Side-chain edits in a minibinder directed at a Bacteroidales DUF4065 domain-containing protein

Target sequence: MNELTSLDYCKLIAWLAYHKYNVILNKTQMQKILFMCYGQYLASHNSPLFNDDIPKAWPFGPVFPRSYKRYSDGVPKDLTVSEKERFLKDKDTLRMITRTVDDYHTCSSTSLSEWSHKKGSPWEVTVFSNGKEKIAWNKVIDNSIISDFFNNDEWRNIF

Starting binder, 87 residues: SLTAEQLRARIRSLPEAGDLSDDDSFVASIAASPNVTVRYLRAYLLMSKPLVKFQKEYKDSGDKKDFEELADKYGNQELDINDVDDQ

In silico complex, binder last:
């Protein structure tokens, strides 16, 4: 049973970046790292990492609006013992999230945004889904599109 | 039609995205990237106007409006990238 929310995973990501590397992620870095975690989990489990927040195609790339709004002034850097215990119940997911933070905590907002806009990315497919001349922002990025993108390691190589 | 440099100039002149950008130079950095196509520059410029309107209306409401409903009001509208040439 998955009781953890997008807000919980933002706190985990923030805690890992701060605790391991003394890094405070900005909003763009947070949203892109969260999207990487979401996509990896979705590709390996065929179910979403969380259900409270739906990824949308915003001008600067994929955004989870609920967590974006909630943490517009920053994400708390601390986790309680109870919060840590909840994440430890799924060690494989915790390892994937930890690796993702390890690999990408140094990437700039610009680099991560450019990565998210690459040809064939979930954002690009979604924004241009009505043809090359008709676009919209705030469209839902379908889980099937995300899963296809993250189903192998090529997303790591398109930076 | 507008050239890539004319599009970049318009992007550099956009008001700050406020809550949606982490740094004053972020918009300029995207516009200056050698990997950005003309189609992408057009899309970015066209989406930025309703984004700014969304931010303004949400801030003006003092949190009284639903954030996601307001994003839907300004988003999910079909835009034609060729309309940017008329601006």
């Amino acid at each position: 049973m998955n009781e953890l929310t997008s807000l919980d995973y933002c706190k985990l990501i923030a805690w890992l970046a701060y605790h391991k590397y003394n890094v405070i992620l900005n909003k763009t870095q947070m949203q892109k790292i969260l999207f990487m975690c979401y996509g990896q989990y979705l590709a390996s489990h065929n179910s979403p990492l969380f259900n409270d927040d739906i990824p949308k195609a915003w001008p600067f790339g994929p955004v989870f609006p609920r967590s974006y709004k909630r943490y517009s002034d920053g994400v708390p850097k601390d986790l309680t013992v109870s919060e840590k215990e909840r994440f430890l119940k799924d060690k494989d997911t915790l390892r994937m999230i930890t690796r993702t933070v390890d690999d990408y905590h140094t990437c700039s907002s610009t680099s991560l945004s450019e990565w998210s806009h690459k040809k064939g990315s979930p954002w690009e497919v979604t924004v241009f889904s009505n043809g090359k001349e008709k676009i919209a922002w705030n469209k839902v990025i379908d889980n099937s599109i995300i899963s296809d993108f993250f189903n192998n390691d090529e997303w790591r190589n398109i930076f | 039609s507008l050239t890539a440099e004319q599009l970049r100039a318009r992007i550099r002149s956009l008001p700050e995205a406020g809550d949606l950008s982490d740094d004053d130079s972020f918009v300029a950095s995207i516009a200056a990237s050698p990997n950005v196509t003309v189609r992408y520059l057009r899309a970015y410029l066209l989406m930025s106007k309703p984004l700014v309107k969304f931010q303004k209306e949400y801030k003006d409401s003092g949190d009284k409006k639903d954030f996601e409903e307001l994003a839907d009001k300004y988003g999910n509208q079909e835009l034609d990238i060729n309309d940017v040439d008329d601006q």

The site on the target combined an aromatic-rich surface (Trp58, Pro59, Phe60, Trp123 and Phe128) with a loop running from Lys132 to Lys139. The starting binder laid its second, third and fourth helices against the site, while its residues 76 to 81 followed the target loop through backbone hydrogen bonds. All structures and binding effects described here were predicted by computation, and none was measured. Each mutant was compared with the reference, the best design up to that point.

The first mutant, with phenylalanine in place of Tyr44 and glutamine in place of Tyr58, was predicted to stabilize the complex. In the third helix, Tyr44 had rested on target Pro59, whereas Phe44 met target Phe60. Removing the hydroxyl may have suited this nonpolar surface. Binder residue 58 gave up only a marginal contact with target Lys69. Neither edit was tested alone, and both were carried into the new reference.

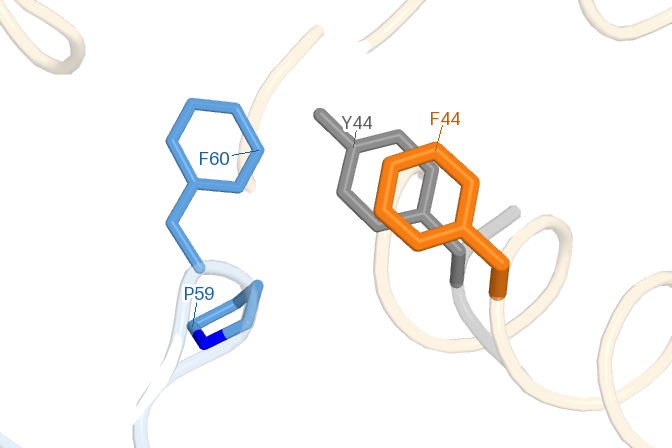
Phenylalanine in place of Tyr44 near target Pro59 and Phe60, with the old side chain in gray, the new one in orange and target residues in blue. In every panel, a dashed line is a polar contact in that particular model; some don't hold up in repeat predictions, and the text doesn't count them.

Valine in place of Leu70 left predicted stability essentially unchanged, and the reference was kept. Both side chains, in the fourth helix, only grazed target Trp137, so shortening the residue presumably sacrificed little.

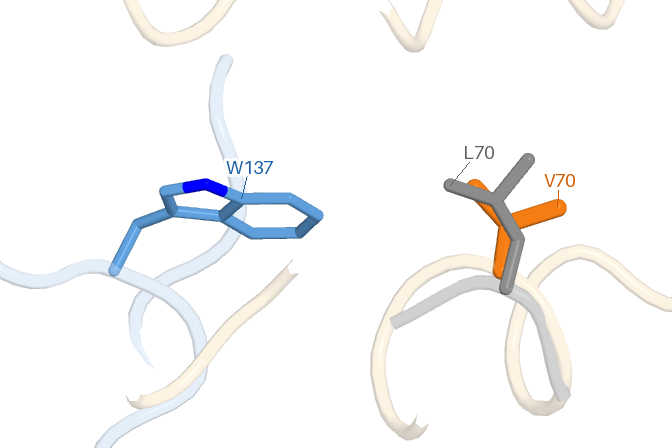
Valine in place of Leu70, beside target Trp137.

Leucine in place of Ile81 was also predicted to be neutral and was not adopted. At this fifth-helix position, both isomers made a backbone hydrogen bond to target Glu133 and lay against Glu133 and Ile135. The location of the side-chain branch appeared to matter little.

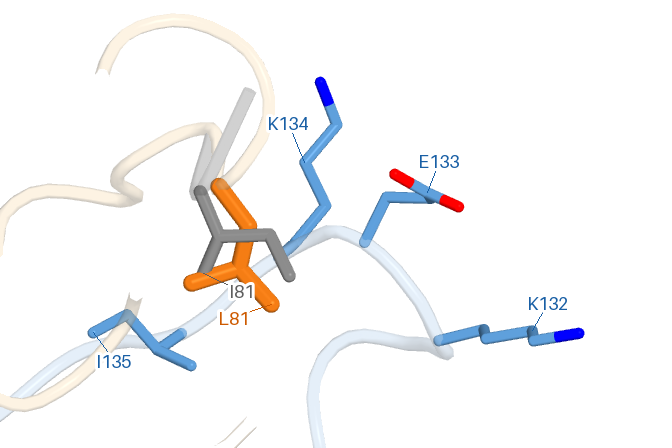
Leucine in place of Ile81, with target residues Lys132 to Ile135.

Phenylalanine in place of both Leu46 and Leu51 was predicted to destabilize the complex greatly, and the pair was discarded. Residue 46 lost its contact with target Ile135, residue 51 moved from target Phe60 to Pro59 and Trp137, and the binder shifted as a whole. The added bulk on the third helix may have prevented it from seating as before, although either ring could have been responsible.

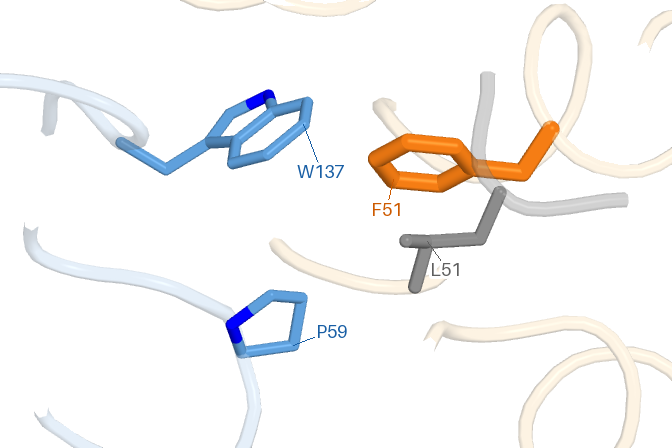
Phenylalanine in place of Leu51 near target Pro59 and Trp137, with the old binder superimposed on the new pose.

For methionine in place of Gln77 together with lysine in place of Ile81, the prediction was a large destabilization, leaving the reference as it was. The mutant could not be placed reliably on the target, so its contacts were unknown. Loop residue Gln77 had been peripheral, whereas Ile81 had covered target Ile135. A charge on that nonpolar patch was a plausible but unproven cause.

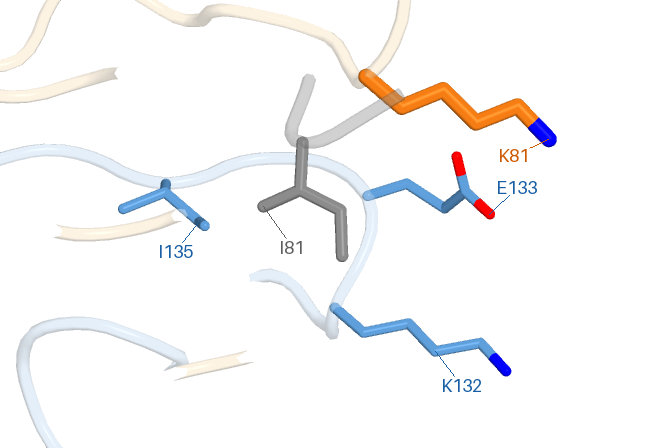
Lysine in place of Ile81, with target Lys132, Glu133 and Ile135.

Alanine in place of Pro15, combined with lysine in place of Gln77, was predicted to stabilize the complex, and this mutant became the reference. Neither first-helix residue 15 nor residue 77 made substantial contact before or after, so their own contacts did not explain the gain. Elsewhere, binder Leu20, Asp22 and Asp23 gained contacts with target Phe60, Ser109 and Thr28, respectively, while neighbors lost others. Removing the proline may have let this segment settle differently.

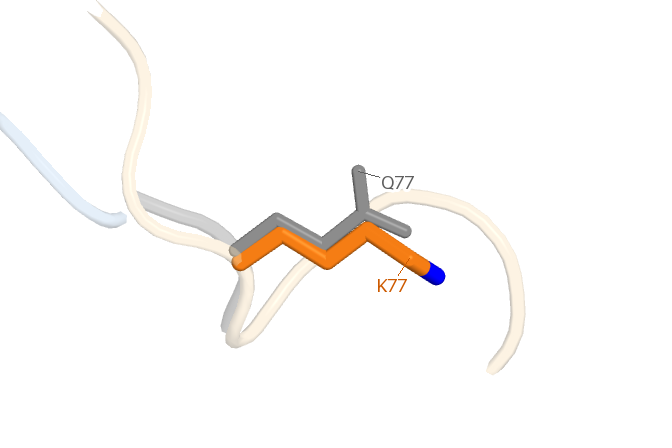
Lysine in place of Gln77, with no target residue near enough to be drawn.

A mutant with alanine in place of Leu70 and asparagine in place of Asp80 was predicted to destabilize the complex and was set aside. Residue 70 lost its slight contact with target Trp137. In the binder loop, Asp80 had formed a salt bridge with target Lys134, which neutral asparagine could not retain. That loss may have outweighed any relief from repulsion by target Glu133, though the alanine could also have contributed.

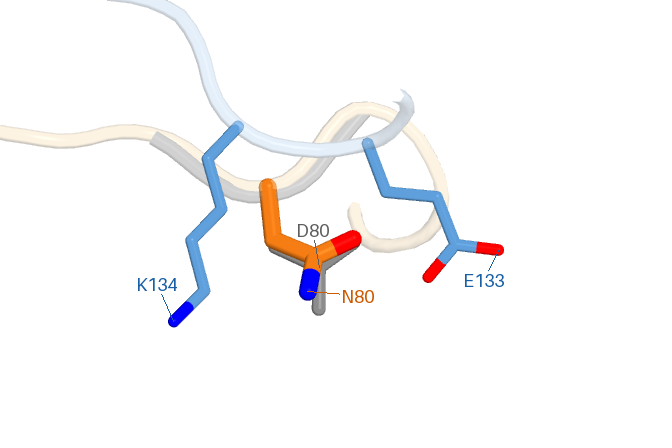
Asparagine in place of Asp80, beside target Glu133 and Lys134.

With isoleucine in place of Phe26 and lysine in place of Arg39, a large destabilization was predicted, and neither edit was kept. From the second helix, Phe26 had spanned target Phe60, Thr110, Ser113, Glu114 and His117. Isoleucine retained only Phe60 among these, turning to Thr28 and Ser109, and probably could not cover the same broad surface. In the third helix, Lys39 traded the arginine's contacts with target Lys132 for a salt bridge to Glu124.

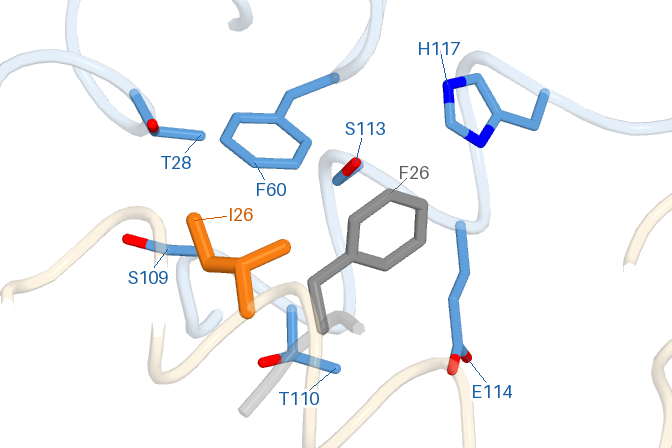
Isoleucine in place of Phe26, among target Thr28, Phe60, Ser109, Thr110, Ser113, Glu114 and His117.

Lysine in place of Arg39, on its own, had no clear effect on predicted stability and was not retained. It still lay against target Phe128 but lacked the hydrogen bond to the Lys132 backbone. That bond therefore seemed dispensable, which pointed to the replacement of Phe26 as the main liability in the preceding mutant.

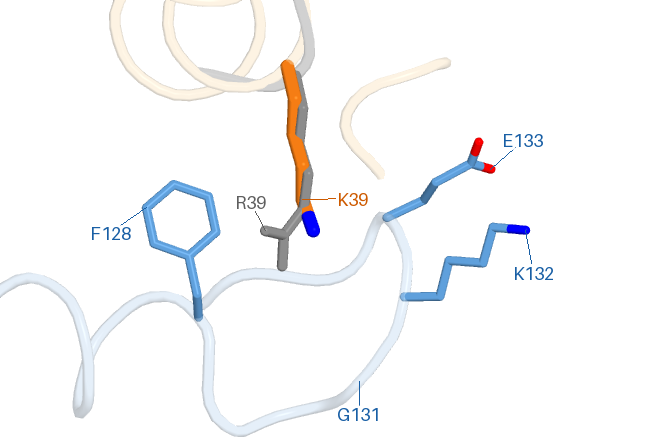
Lysine in place of Arg39, with target Phe128, Gly131, Lys132 and Glu133.

Phenylalanine in place of Leu46, paired with lysine in place of Asp66, was predicted to destabilize the complex severely, and the reference stood. Like the leucine, Phe46 hardly reached target Ile135. The charge reversal at loop residue 66 removed a salt bridge with target Lys69 and may have introduced repulsion. Both mutants containing Phe46 had now fared badly, casting suspicion on that edit without isolating it.

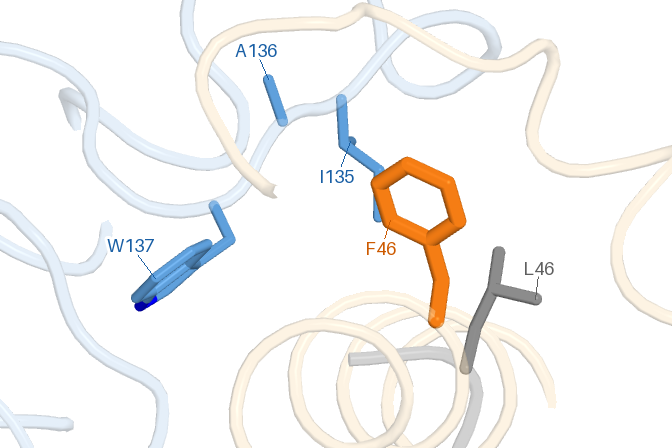
Phenylalanine in place of Leu46, near target Ile135, Ala136 and Trp137.

The combination of methionine in place of Asn76 and asparagine in place of Asp80 was predicted to destabilize the complex and was dropped. Met76 preserved the loop's backbone hydrogen bond to target Trp137 and its contact with Asn138. Asn80 again forfeited the salt bridge to target Lys134, making that loss the likelier explanation.

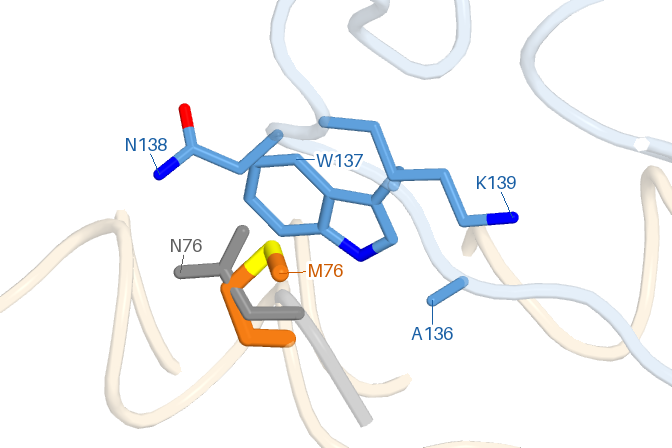
Methionine in place of Asn76, with target residues Ala136 to Lys139.

Serine in place of Pro50 was predicted to stabilize the complex and was carried into the reference. In the outgoing reference, the proline had no persistent target contact, whereas serine lay against target Trp137 and formed a hydrogen bond with it. Binder Leu51 and Phe54 also gained contacts with target Trp58. Besides supplying a hydroxyl, the edit may have relaxed the third helix, since proline interrupts helical hydrogen bonding.

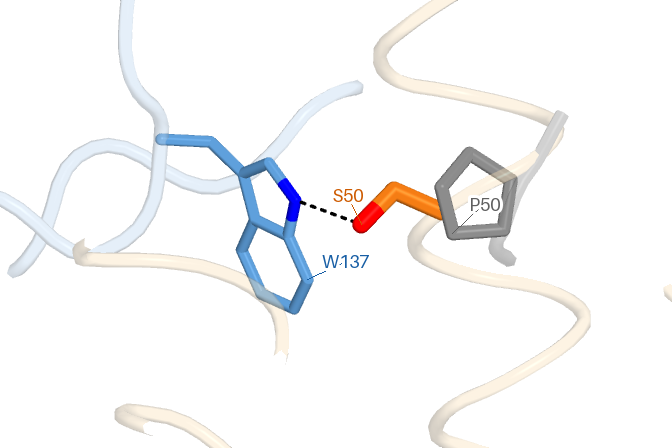
Serine in place of Pro50, beside target Trp137.

Histidine in place of Asp22 with valine in place of Leu79 made little difference to predicted stability, and the reference remained. In its loop, His22 kept hydrogen bonds to target Thr28 but lost those to Lys27 and Ser109. Val79 kept the backbone hydrogen bond to target Ile135, an interaction that requires no particular side chain.

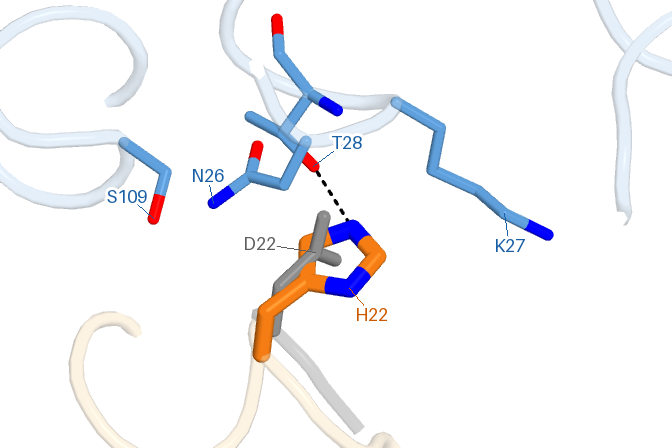
Histidine in place of Asp22, with target Asn26, Lys27, Thr28 and Ser109.

Predicted stability was likewise about level with phenylalanine in place of Arg39 and valine in place of Ile81, which were not adopted. Residue 39 moved from target Lys132 to Phe128, suggesting that it did not need a positive charge. Val81 reproduced the isoleucine's contacts with target Glu133 and Ile135, consistent with tolerance for aliphatic residues there.

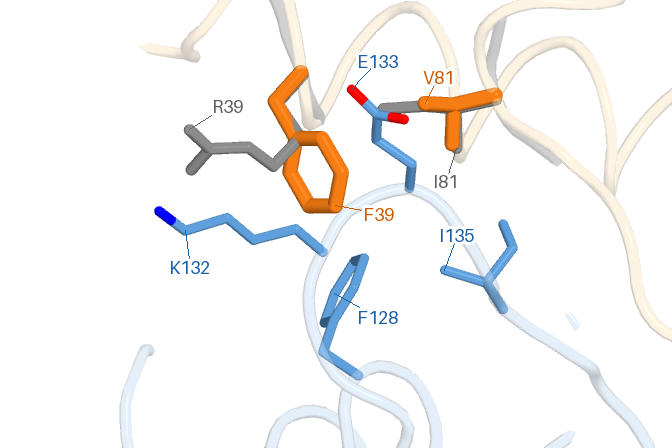
Valine in place of Ile81 and phenylalanine in place of Arg39, with target Phe128, Lys132, Glu133 and Ile135.

Methionine in place of Phe54 and asparagine in place of Asp72 were together predicted to be neutral, so the reference was unchanged. From the third helix, Met54 still touched target Trp58 but no longer Trp137. In the fourth, Asn72 maintained the hydrogen bond to target Asn138, for which a neutral amide apparently sufficed.

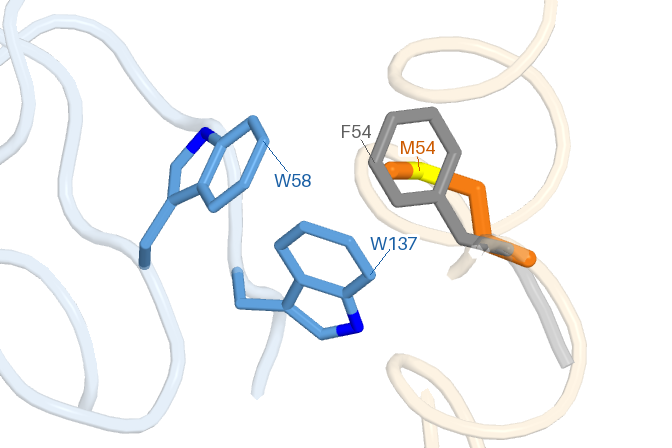
Methionine in place of Phe54, with target Trp58 and Trp137.

Asparagine in place of Tyr40 with tyrosine in place of Phe67 was predicted to destabilize the complex strongly and was rejected. Tyr40, in the third helix, had formed a hydrogen bond with target His117 and rested on Trp123, but the shorter asparagine reached neither and touched Phe128 instead. In the fourth helix, Tyr67 kept target Trp58, Pro65 and Lys69 but lost Tyr68. Either the missing ring or the added hydroxyl could have been costly.

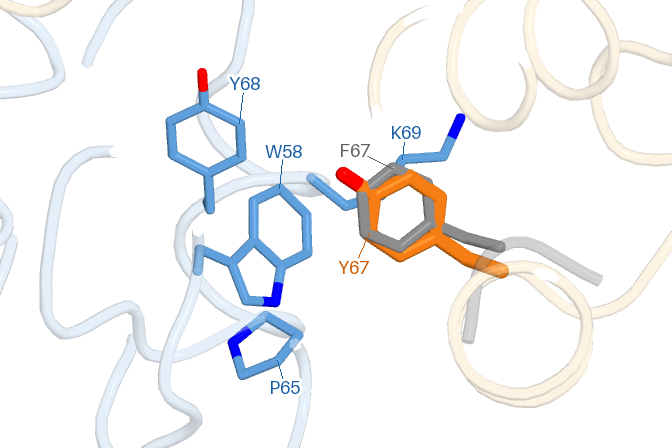
Tyrosine in place of Phe67, among target Trp58, Pro65, Tyr68 and Lys69.

The best design overall was thus the mutant that introduced Ser50, which also carried Ala15, Phe44, Gln58 and Lys77. It was predicted to form a far more stable complex than the starting binder, with a confidently modelled interface.

Final binder: SLTAEQLRARIRSLAEAGDLSDDDSFVASIAASPNVTVRYLRAFLLMSKSLVKFQKEQKDSGDKKDFEELADKYGNKELDINDVDDQ

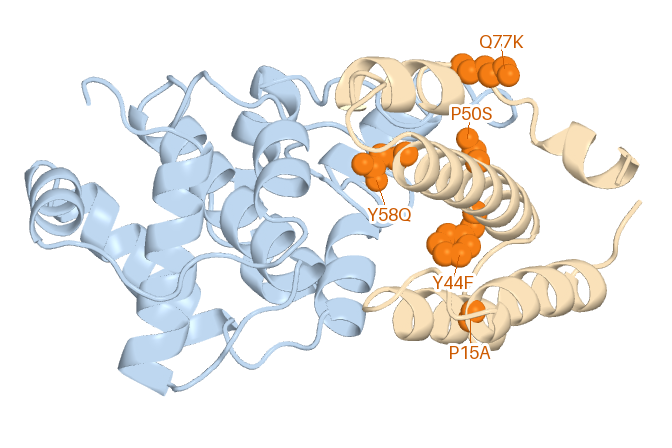
The final complex, with the target in pale blue, the binder in pale orange and side chains that differ from the start as orange spheres.

Taken together, the predictions favored a largely hydrophobic binder face with a few well-placed polar groups. Binder Phe44, Met47 and Leu51 covered the target surface around Pro59 and Phe60, flanked by aromatic rings at Phe26, Tyr40 and Phe67. A small hydroxyl-bearing residue at binder position 50 suited target Trp137. Along the target loop, the predictions favored backbone pairing, an acidic residue at binder position 80 facing target Lys134, and an aliphatic residue at 81 against target Ile135. Binder positions 22, 39, 54, 70, 72 and 79 tolerated the replacements in the neutral mutants.

The predictions argued against proline at binder position 50. They also cautioned against smaller residues at 26 or 40, phenylalanine at 46 or 51, tyrosine at 67, lysine at 66 or 81, and loss of the charge at 80, although each of these was tested only alongside another edit.